The target is the uncharacterized 12.4 kDa protein of the nrdA-td intergenic region of Enterobacteria phage T4.

Target sequence: MTNYSSVGRLCRVVNKYKSDFDVNIHRGTFWGNYVGKDAGSREAAIELFKKDFIRRIKSGEITKAHLEPLRGMRLGCTCKPKPCHGDIIAHIVNRLFKDDFQVEDLCN

Starting antibody Fv, with each chain numbered sequentially: VH: QVQLVQSGAEVKKPGASVKVSCKAFGYTSIFDGMHWVRQAPGQGLEWVGWIILVDGRTKYAQKFQGRVTMTRDTSISTAYMELSRLRSDDTAVYYCARVFNNEPIDGFDVWGQGTMVTVSS VL: DIQMTQSPSSVSASVGDRVTIACRASQDIELKLNWYQQRPGKAPQLLIYAADRLHSGVPSRFSGSGSGTDFTLTINSLQPEDFATYYCQQDYGDPWTFGGGTKLEIK

A model of the two together, with the target as the first chain:
Amino acid sequence: MTNYSSVGRLCRVVNKYKSDFDVNIHRGTFWGNYVGKDAGSREAAIELFKKDFIRRIKSGEITKAHLEPLRGMRLGCTCKPKPCHGDIIAHIVNRLFKDDFQVEDLCN
Amino acid sequence: QVQLVQSGAEVKKPGASVKVSCKAFGYTSIFDGMHWVRQAPGQGLEWVGWIILVDGRTKYAQKFQGRVTMTRDTSISTAYMELSRLRSDDTAVYYCARVFNNEPIDGFDVWGQGTMVTVSS
Amino acid sequence: DIQMTQSPSSVSASVGDRVTIACRASQDIELKLNWYQQRPGKAPQLLIYAADRLHSGVPSRFSGSGSGTDFTLTINSLQPEDFATYYCQQDYGDPWTFGGGTKLEIK
């Protein structure tokens, strides 16, 4: 068995029609993009999701305990290879579980 | 190996309300959605709405908006659907069904046994 | 709302027959189509999700196909336990909607 402790698998988004996945992120679950539903473009929908997702983390509506189960997981969407809201989730999960990173550091 | 168990059958008069419970047994996630689907006698399936268990957010089909309220109590693994101002055409079997956050499966994998609600004058 | 139209509404068949059930969506729903079996007096049971993915424990004589607006459930070599009502359901957009059902009866 190789030692992967320093190279742990990252949370990432996959196309659920083209591969297996671990976590369902579409509507009907906690991780769905509800704020971006009528945004007018994919990019606008993702930006609305990002702002709302960061706000919910900073307010404590979403905690590190909620996000920890996503570490290393394949987030299933229908969008890849196009950008999707799952990219925001994966990026934030991969950042928040590094040493010395704080919730207050989320700005982007 | 999740099981959903619903409350018993109800008989109501028009104008009353009914509250159906759905309790989960087995391993589940608070990130799951609990959905409600009804079936009038001899008819097809009709989606009523969902509730997200961890935070209580809801979405209802437009025809039920203003008459349905979905709630949950995560401490006892139970979701509720309340339908008010009942009419005879609300007579149906009401099912809860769960959408799992942590399974590589879409659709309604696990269903409750159904609760018959009869509305008669 | 996305309308789901099933055909036929009923079909009579014998054990060993091959049966095909169609489902059409009123708009492109990609592959977001699920199939359920419902026996009398029972809750529906998931057979197929994402158009063609067989749910665990479902016999291989069941298969699904299609994309976009036109979808098909096929049952090869019917068994006595397959006589039931079948529903398609889209999970592409709110509200999630079901087809009107297809009753499969023994001839």
């Amino acid at each position: 068995m190789t030692n992967y402790s320093s190279v742990g698998r990252l949370c990432r988004v996959v196309n659920k029609y083209k591969s297996d996945f671990d976590v369902n992120i579409h509507r009907g679950t906690f991780w769905g993009n509800y704020v971006g539903k009528d945004a007018g473009s994919r990019e606008a929908a993702i930006e609305l999701f990002k702002k709302d997702f960061i706000r919910r983390i900073k307010s404590g509506e979403i905690t590190k305990a909620h996000l920890e189960p996503l570490r290393g997981m394949r987030l299933g969407c229908t969008c890849k290879p196009k950008p999707c809201h799952g990219d925001i989730i994966a990026h934030i999960v991969n950042r928040l579980f590094k040493d010395d990173f704080q919730v207050e550091d989320l700005c982007n | 190996q999740v099981q959903l168990v619903q409350s018993g059958a109800e008989v109501k008069k028009p104008g009353a309300s009914v509250k159906v419970s759905c309790k989960a047994f087995g391993y589940t996630s608070i990130f799951d959605g609990m959905h409600w689907v009804r079936q009038a006698p001899g008819q097809g399936l009709e989606w009523v709405g969902w509730i997200i268990l961890v935070d209580g957010r809801t979405k209802y089909a437009q025809k039920f908006q203003g008459r349905v309220t979905m709630t949950r109590d995560t401490s006892i693994s139970t979701a509720y659907m309340e339908l008010s101002r009942l009419r005879s055409d609300d007579t149906a079997v009401y099912y809860c069904a769960r959408v799992f956050n942590n399974e590589p499966i879409d659709g309604f994998d696990v269903w409750g046994q159904g609760t018959m609600v009869t509305v008669s004058s | 709302d996305i309308q789901m139209t099933q055909s036929p509404s009923s079909v009579s068949a014998s054990v060993g027959d091959r049966v095909t059930i169609a489902c059409r969506a009123s708009q492109d729903i990609e592959l977001k189509l699920n199939w359920y079996q419902q026996r009398p007096g029972k809750a529906p049971q998931l057979l197929i999700y994402a158009a063609d993915r067989l749910h665990s424990g479902v016999p291989s004589r069941f298969s699904g196909s299609g994309s976009g607006t036109d979808f098909t459930l096929t049952i090869n070599s019917l068994q006595p336990e397959d006589f039931a009502t079948y529903y398609c359901q889209q999970d592409y957009g709110d509200p999630w909607t079901f087809g009107g059902g297809t009753k499969l009866e023994i001839k």

All structures and outcomes below are computational predictions, and none comes from a binding measurement.

## Round 1

The mutations are P to N at VH position 104, K to E at VL position 32 and Y to D at VL position 92. The original residues contact target F21, T78 and R27, respectively. The combination is predicted to be neutral, and the starting design remains the template. VH N104 hydrogen bonds to target D20 and F21, and VL E32 to target H26 and T78. Losses elsewhere, including the salt bridge from VH D55 to target R56, may offset these gains.

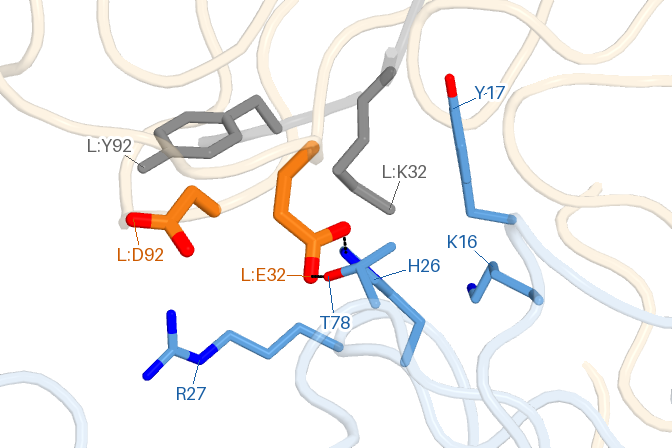
K to E at VL position 32 and Y to D at 92 (old side chains gray, new orange), with target K16, Y17, H26, R27 and T78 (blue). These views use one predicted model apiece and draw its polar contacts as dashes; a bond that most other predictions lack is treated as absent in the text.

## Round 2

VH receives F to R at position 100 and E to S at position 103, replacing residues that only graze target N24 and F21. The variant ranks slightly better and becomes the template. The VH R100 backbone hydrogen bonds to target N24, while VH S103 stays peripheral. That bond may help, but neither mutation is tested alone.

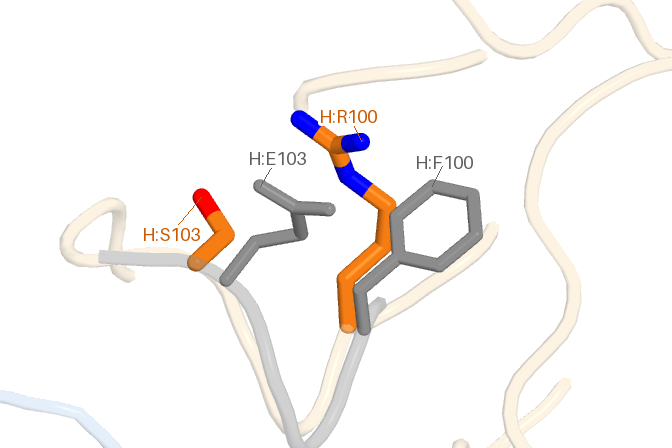
F to R at VH position 100 and E to S at 103, with no target residue near enough to draw.

## Round 3

W to N at VL position 96 removes a ring resting against target R27 and G28. The ranking is essentially unchanged, and the template is kept. The asparagine makes no stable contact, but VH W50 and I52 now meet target G28, possibly compensating.

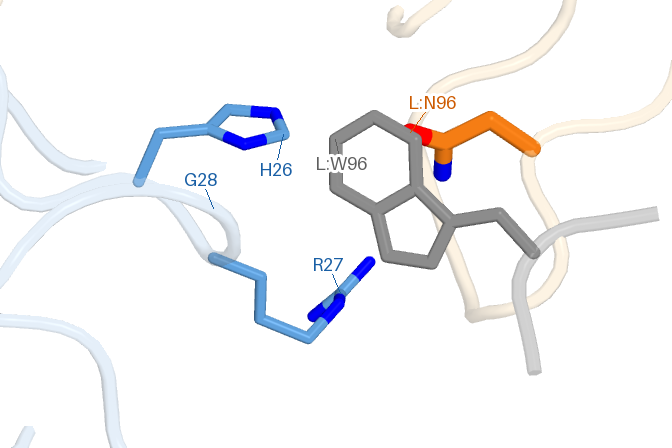
W to N at VL position 96, with target H26, R27 and G28.

## Round 4

VH takes N to A at position 101, P to E at 104 and I to V at 105. The asparagine pairs backbone to backbone with target N24, the proline lies against F21, and the isoleucine brushes N24. The set is predicted to be deleterious and is discarded. VH A101 keeps the backbone bond and adds contact with target T29. However, VH E104 sits near target D20, suggesting charge repulsion.

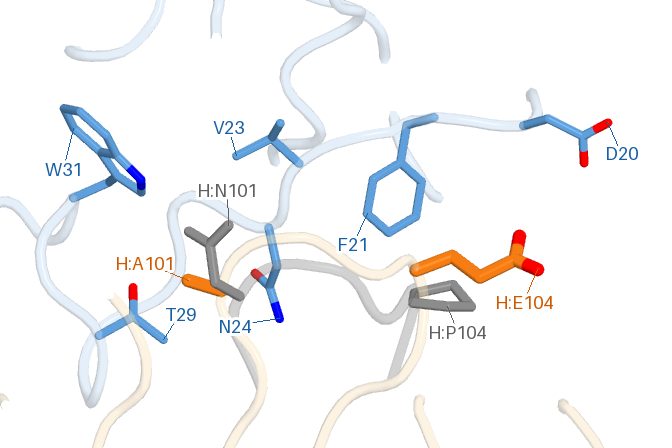
N to A at VH position 101 and P to E at 104, with target D20, F21, N24 and T29.

## Round 5

N to A at VH position 101 returns, with N to F at 102 and P to S at 104. The outgoing residues bond to target N24, skim D22 and rest on F21, respectively. The modelled interface improves, and all three mutations are carried forward. VH F102 settles against target V23, P69 and L70, while VH A101 adds target T29 and VH S104 retains target F21. VH S103 also gains a backbone pairing with target D22. Covering the nonpolar patch with an aromatic ring plausibly contributes, although its effect is not isolated.

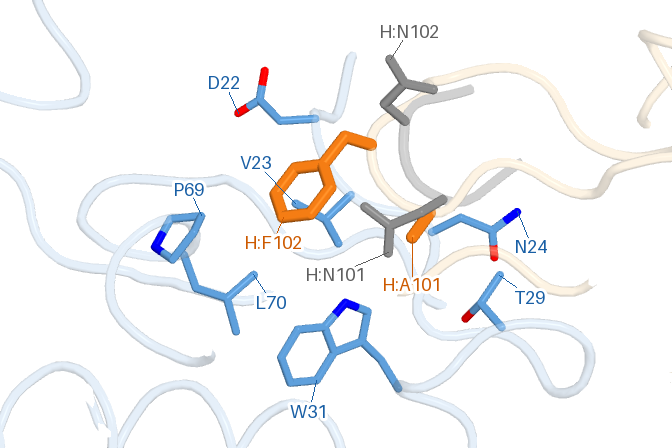
N to A at VH position 101 and N to F at 102, with target V23, N24, T29, P69 and L70.

## Round 6

D to E at VL position 94 lengthens a side chain that scarcely reaches target R27 and K37. Slightly superior by the score, this variant becomes the template. The glutamate lies along target R27 and forms a salt bridge with it, probably helped by its extra methylene.

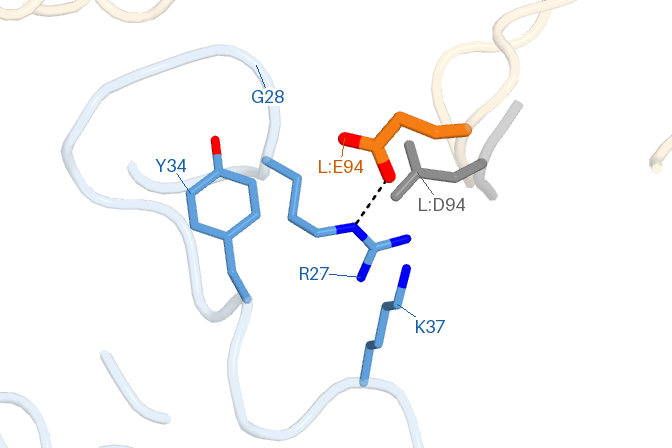
D to E at VL position 94, with target R27, G28, Y34 and K37.

## Round 7

VL receives K to Q at position 32 and R to F at position 53. The lysine hydrogen bonds to target H26, and the arginine to the backbone of target K16 and Y17. The pair is predicted to diminish binding and is dropped. VL Q32 and F53 still touch target T78 and Y17, respectively, but those hydrogen bonds vanish, which likely explains the decline.

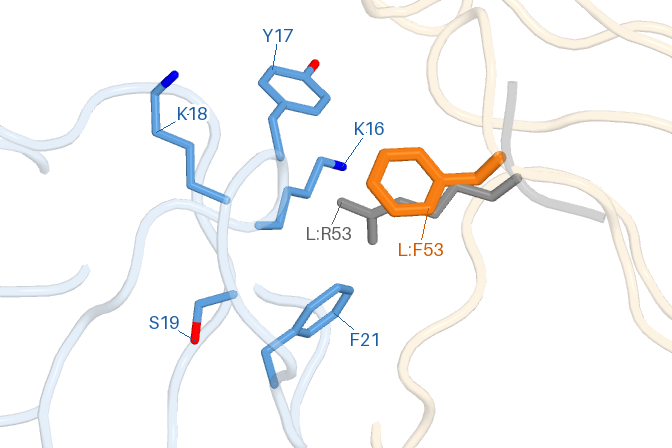
R to F at VL position 53, with target K16, Y17 and K18.

## Round 8

A to S at VH position 101 alters a residue that pairs with the target N24 backbone and touches T29. The predicted effect is neutral, so alanine stays. Serine preserves both contacts and hydrogen bonds to target W31, but bonds lost elsewhere, to target Y17, R27 and G28, may cancel the gain.

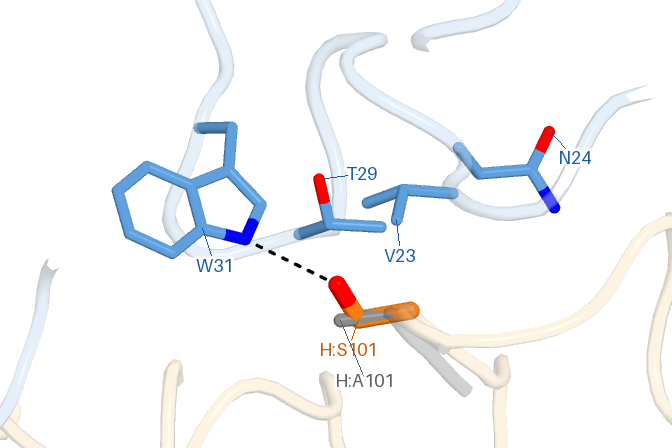
A to S at VH position 101, with target N24, T29 and W31.

## Round 9

This round combines S to G at VH position 103, S to E at VH position 104 and L to G at VL position 31. The template residues contact target D22, F21 and Y17, respectively. The variant ranks worse and is set aside. Both glycines make backbone hydrogen bonds, but the leucine's packing on target Y17 is gone, and VH E104 again approaches target D20. Repulsion, lost packing and added flexibility could each contribute.

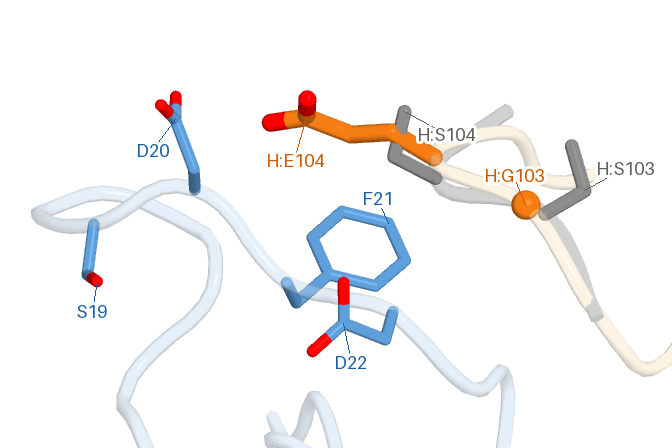
S to G at VH position 103 and S to E at 104, with target D20, F21 and D22.

## Round 10

The mutations are V to Q at VH position 99, S to Y at VH position 104 and G to M at VL position 93. The valine grazes target N24, G28 and T29, the serine rests on F21, and the glycine brushes R27. The design ranks level with the template, which is retained. VH Q99 hydrogen bonds to target H26 and R27, VH Y104 stays on target F21, and VL M93 hardly engages. Hydrogen bonds lost elsewhere may balance the new ones.

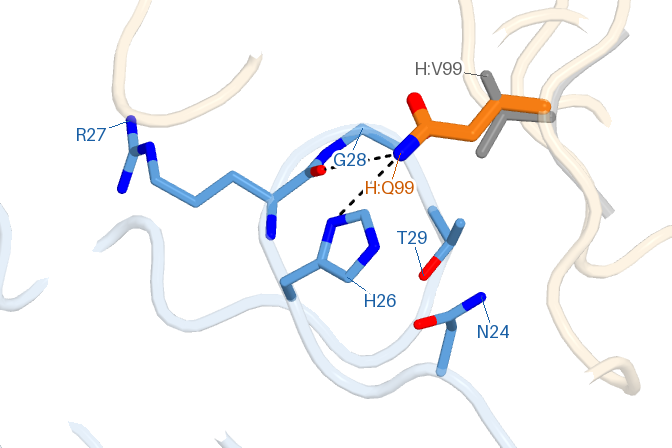
V to Q at VH position 99, with target H26, R27, G28 and T29.

## Round 11

F to V at VH position 102 and S to A at 103 accompany K to H at VL position 32. The phenylalanine covers target V23, P69 and L70, the serine pairs with the D22 backbone, and the lysine contacts H26 and T78. The modelled interface deteriorates sharply, and the template stands. VH A103 keeps the backbone bond and VL H32 bonds to target H26 and T78, but VH V102 misses the nonpolar patch. Uncovering that patch is the likeliest cause.

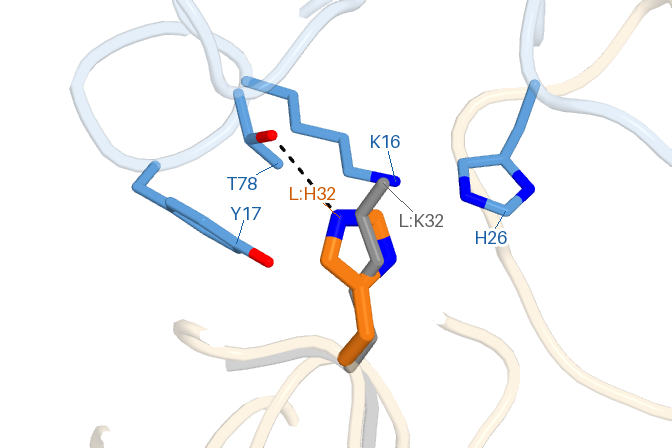
K to H at VL position 32, with target K16, Y17, H26 and T78.

## Round 12

V to L at VH position 54 joins K to E at VL position 32 and Y to D at VL position 92. The valine touches target F30 and H66, the lysine H26 and T78, and the tyrosine backbone R27. This set is predicted to boost binding and is adopted. VH L54 keeps the same partners, VL E32 forms a salt bridge with target K16 and a hydrogen bond with Y17, and VL D92 makes only glancing contact. The charge pair and larger aliphatic group may both help. The same VL mutations belonged to a neutral set in round 1, so context may matter.

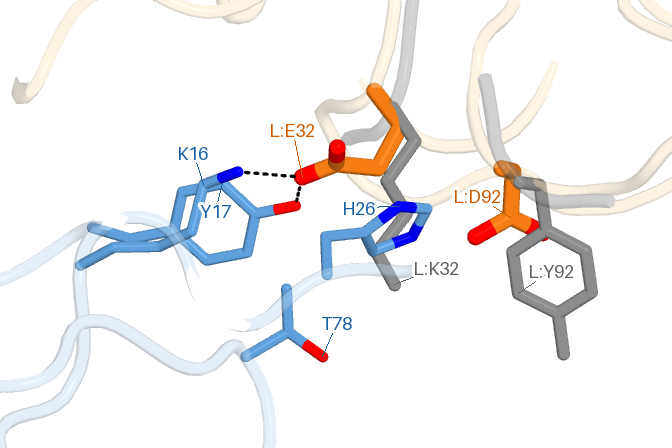
K to E at VL position 32 and Y to D at 92, with target K16, Y17, H26 and T78.

## Round 13

Two reversions, A to N at VH position 101 and E to K at VL position 32, come with W to F at VL position 96. The alanine contacts target N24 and T29, the glutamate K16 and Y17, and the tryptophan G28. The result is inferior by the score and is not kept. VH N101 trades packing on target T29 for hydrogen bonds to N24 and W31, VL K32 turns to target T78, and VL F96 stays on target G28. The lost packing and the broken salt bridge to target K16 may outweigh the added bonds.

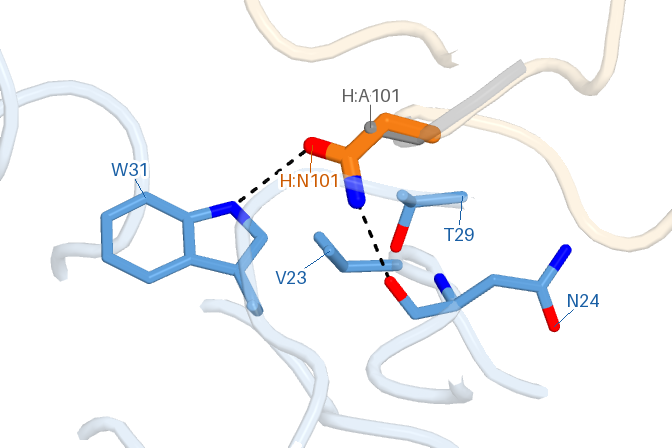
A to N at VH position 101, with target N24, T29 and W31.

## Round 14

VH takes I to L at position 30, L to H at 54 and K to M at 59. The isoleucine skims target H66, the leucine lies against F30 and H66, and the lysine sits near the like-charged K37. The variant ranks worse, leaving the template unchanged. VH H54 keeps both partners and hydrogen bonds to target H66, while VH L30 and M59 make little or no contact. These changes do not readily explain the decline, although VH D55 now nears target E61 and some VL contacts with target Y17 disappear.

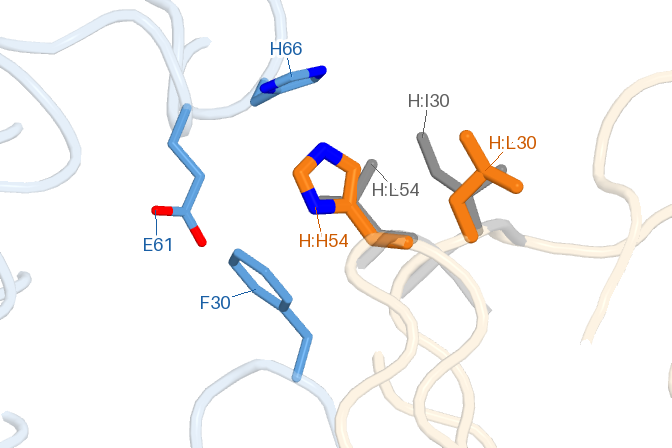
I to L at VH position 30 and L to H at 54, with target F30, E61 and H66.

## Round 15

The mutations are L to P at VH position 53, V to Y at VH position 99 and D to E at VL position 91. The leucine has no stable contact, the valine grazes target N24, G28 and T29, and the aspartate backbone bonds to H26. The set is predicted to be slightly beneficial and enters the template. VH Y99 hydrogen bonds to target N24 and fits against N24, H26, G28 and T29, while contacts at the other two sites are unchanged. The ring probably fills unused space, though loss of the salt bridge from VL E94 to target R27 may limit the gain.

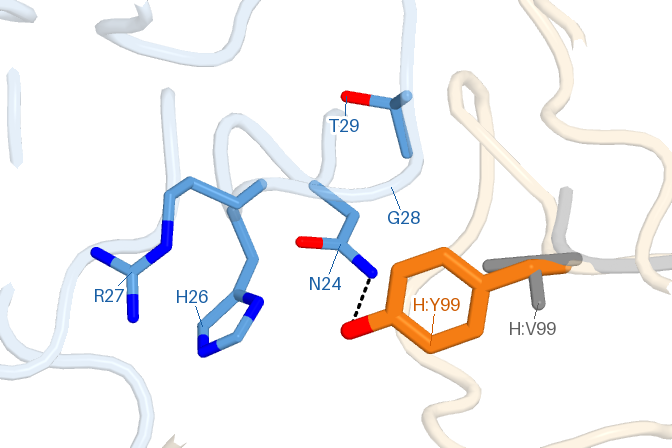
V to Y at VH position 99, with target N24, H26, G28 and T29.

## Round 16

S to E at VH position 103 is paired with W to F at VL position 96. The serine bonds to the target D22 backbone, and the tryptophan lightly touches target H26, R27 and G28. Predicted binding diminishes, and neither mutation is retained. VH E103 keeps the backbone bond and VL F96 remains marginal, but VH Y99 and F102 lose some packing. A carboxylate near the acidic target D22 may unsettle the loop.

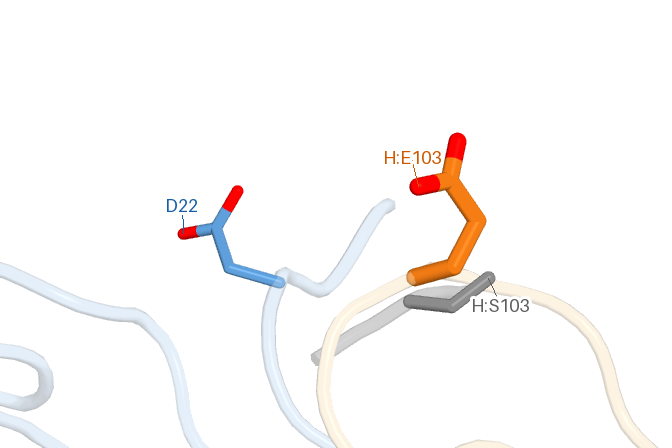
S to E at VH position 103, with target D22.

## Final design and target preferences

The best design is that of round 15, which also carries the mutations of rounds 2, 5, 6 and 12. It ranks far better than the starting Fv, and its interface is predicted with confidence.

Final sequence: VH: QVQLVQSGAEVKKPGASVKVSCKAFGYTSIFDGMHWVRQAPGQGLEWVGWIIPLDGRTKYAQKFQGRVTMTRDTSISTAYMELSRLRSDDTAVYYCARYRAFSSIDGFDVWGQGTMVTVSS VL: DIQMTQSPSSVSASVGDRVTIACRASQDIELELNWYQQRPGKAPQLLIYAADRLHSGVPSRFSGSGSGTDFTLTINSLQPEDFATYYCQQEDGEPWTFGGGTKLEIK

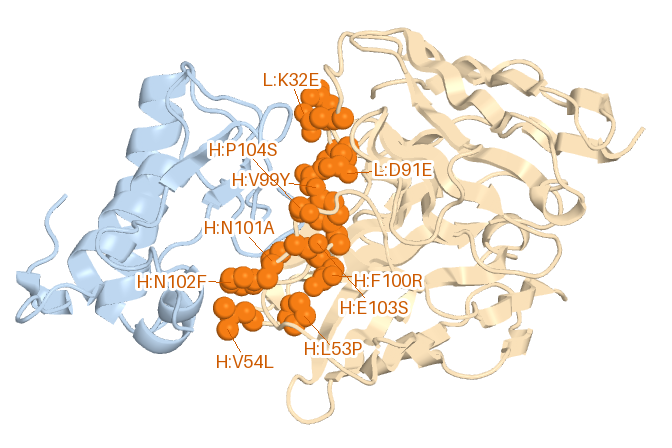
The final complex, with the target pale blue, the binder pale orange and side chains that differ from the start as orange spheres.

The predictions favor a CDR-H3 that follows target residues 21 to 29, with backbone hydrogen bonds from VH 100, 101 and 103. Aromatic side chains suit two of its positions: phenylalanine at VH 102 covers target V23, W31, P69 and L70, and tyrosine at VH 99 lies against target N24, H26, G28 and T29. Small residues suit VH 101, 103 and 104. Nearby, the nonpolar VH F31, W50, I52 and L54 cover the surface around target F30, Y34 and H66.

On the polar side, the models favor acids at VH 106 and VL 32, which in the final complex engage target K16 and H26, respectively. They also favor leucine at VL 31 against target Y17, and a donor such as arginine at VL 53 for the target K16 and Y17 backbone. Glutamate at VL 94 offers a slight advantage, although its salt bridge does not persist.

Most of these preferences are inferred from combined mutations. With that caution, the predictions disfavor shrinking VH F102, placing glutamate at VH 103 or 104 near target D20 and D22, and giving up contacts with target K16 and Y17. Extra hydrogen bonds often bring no predicted gain when existing contacts are lost in exchange.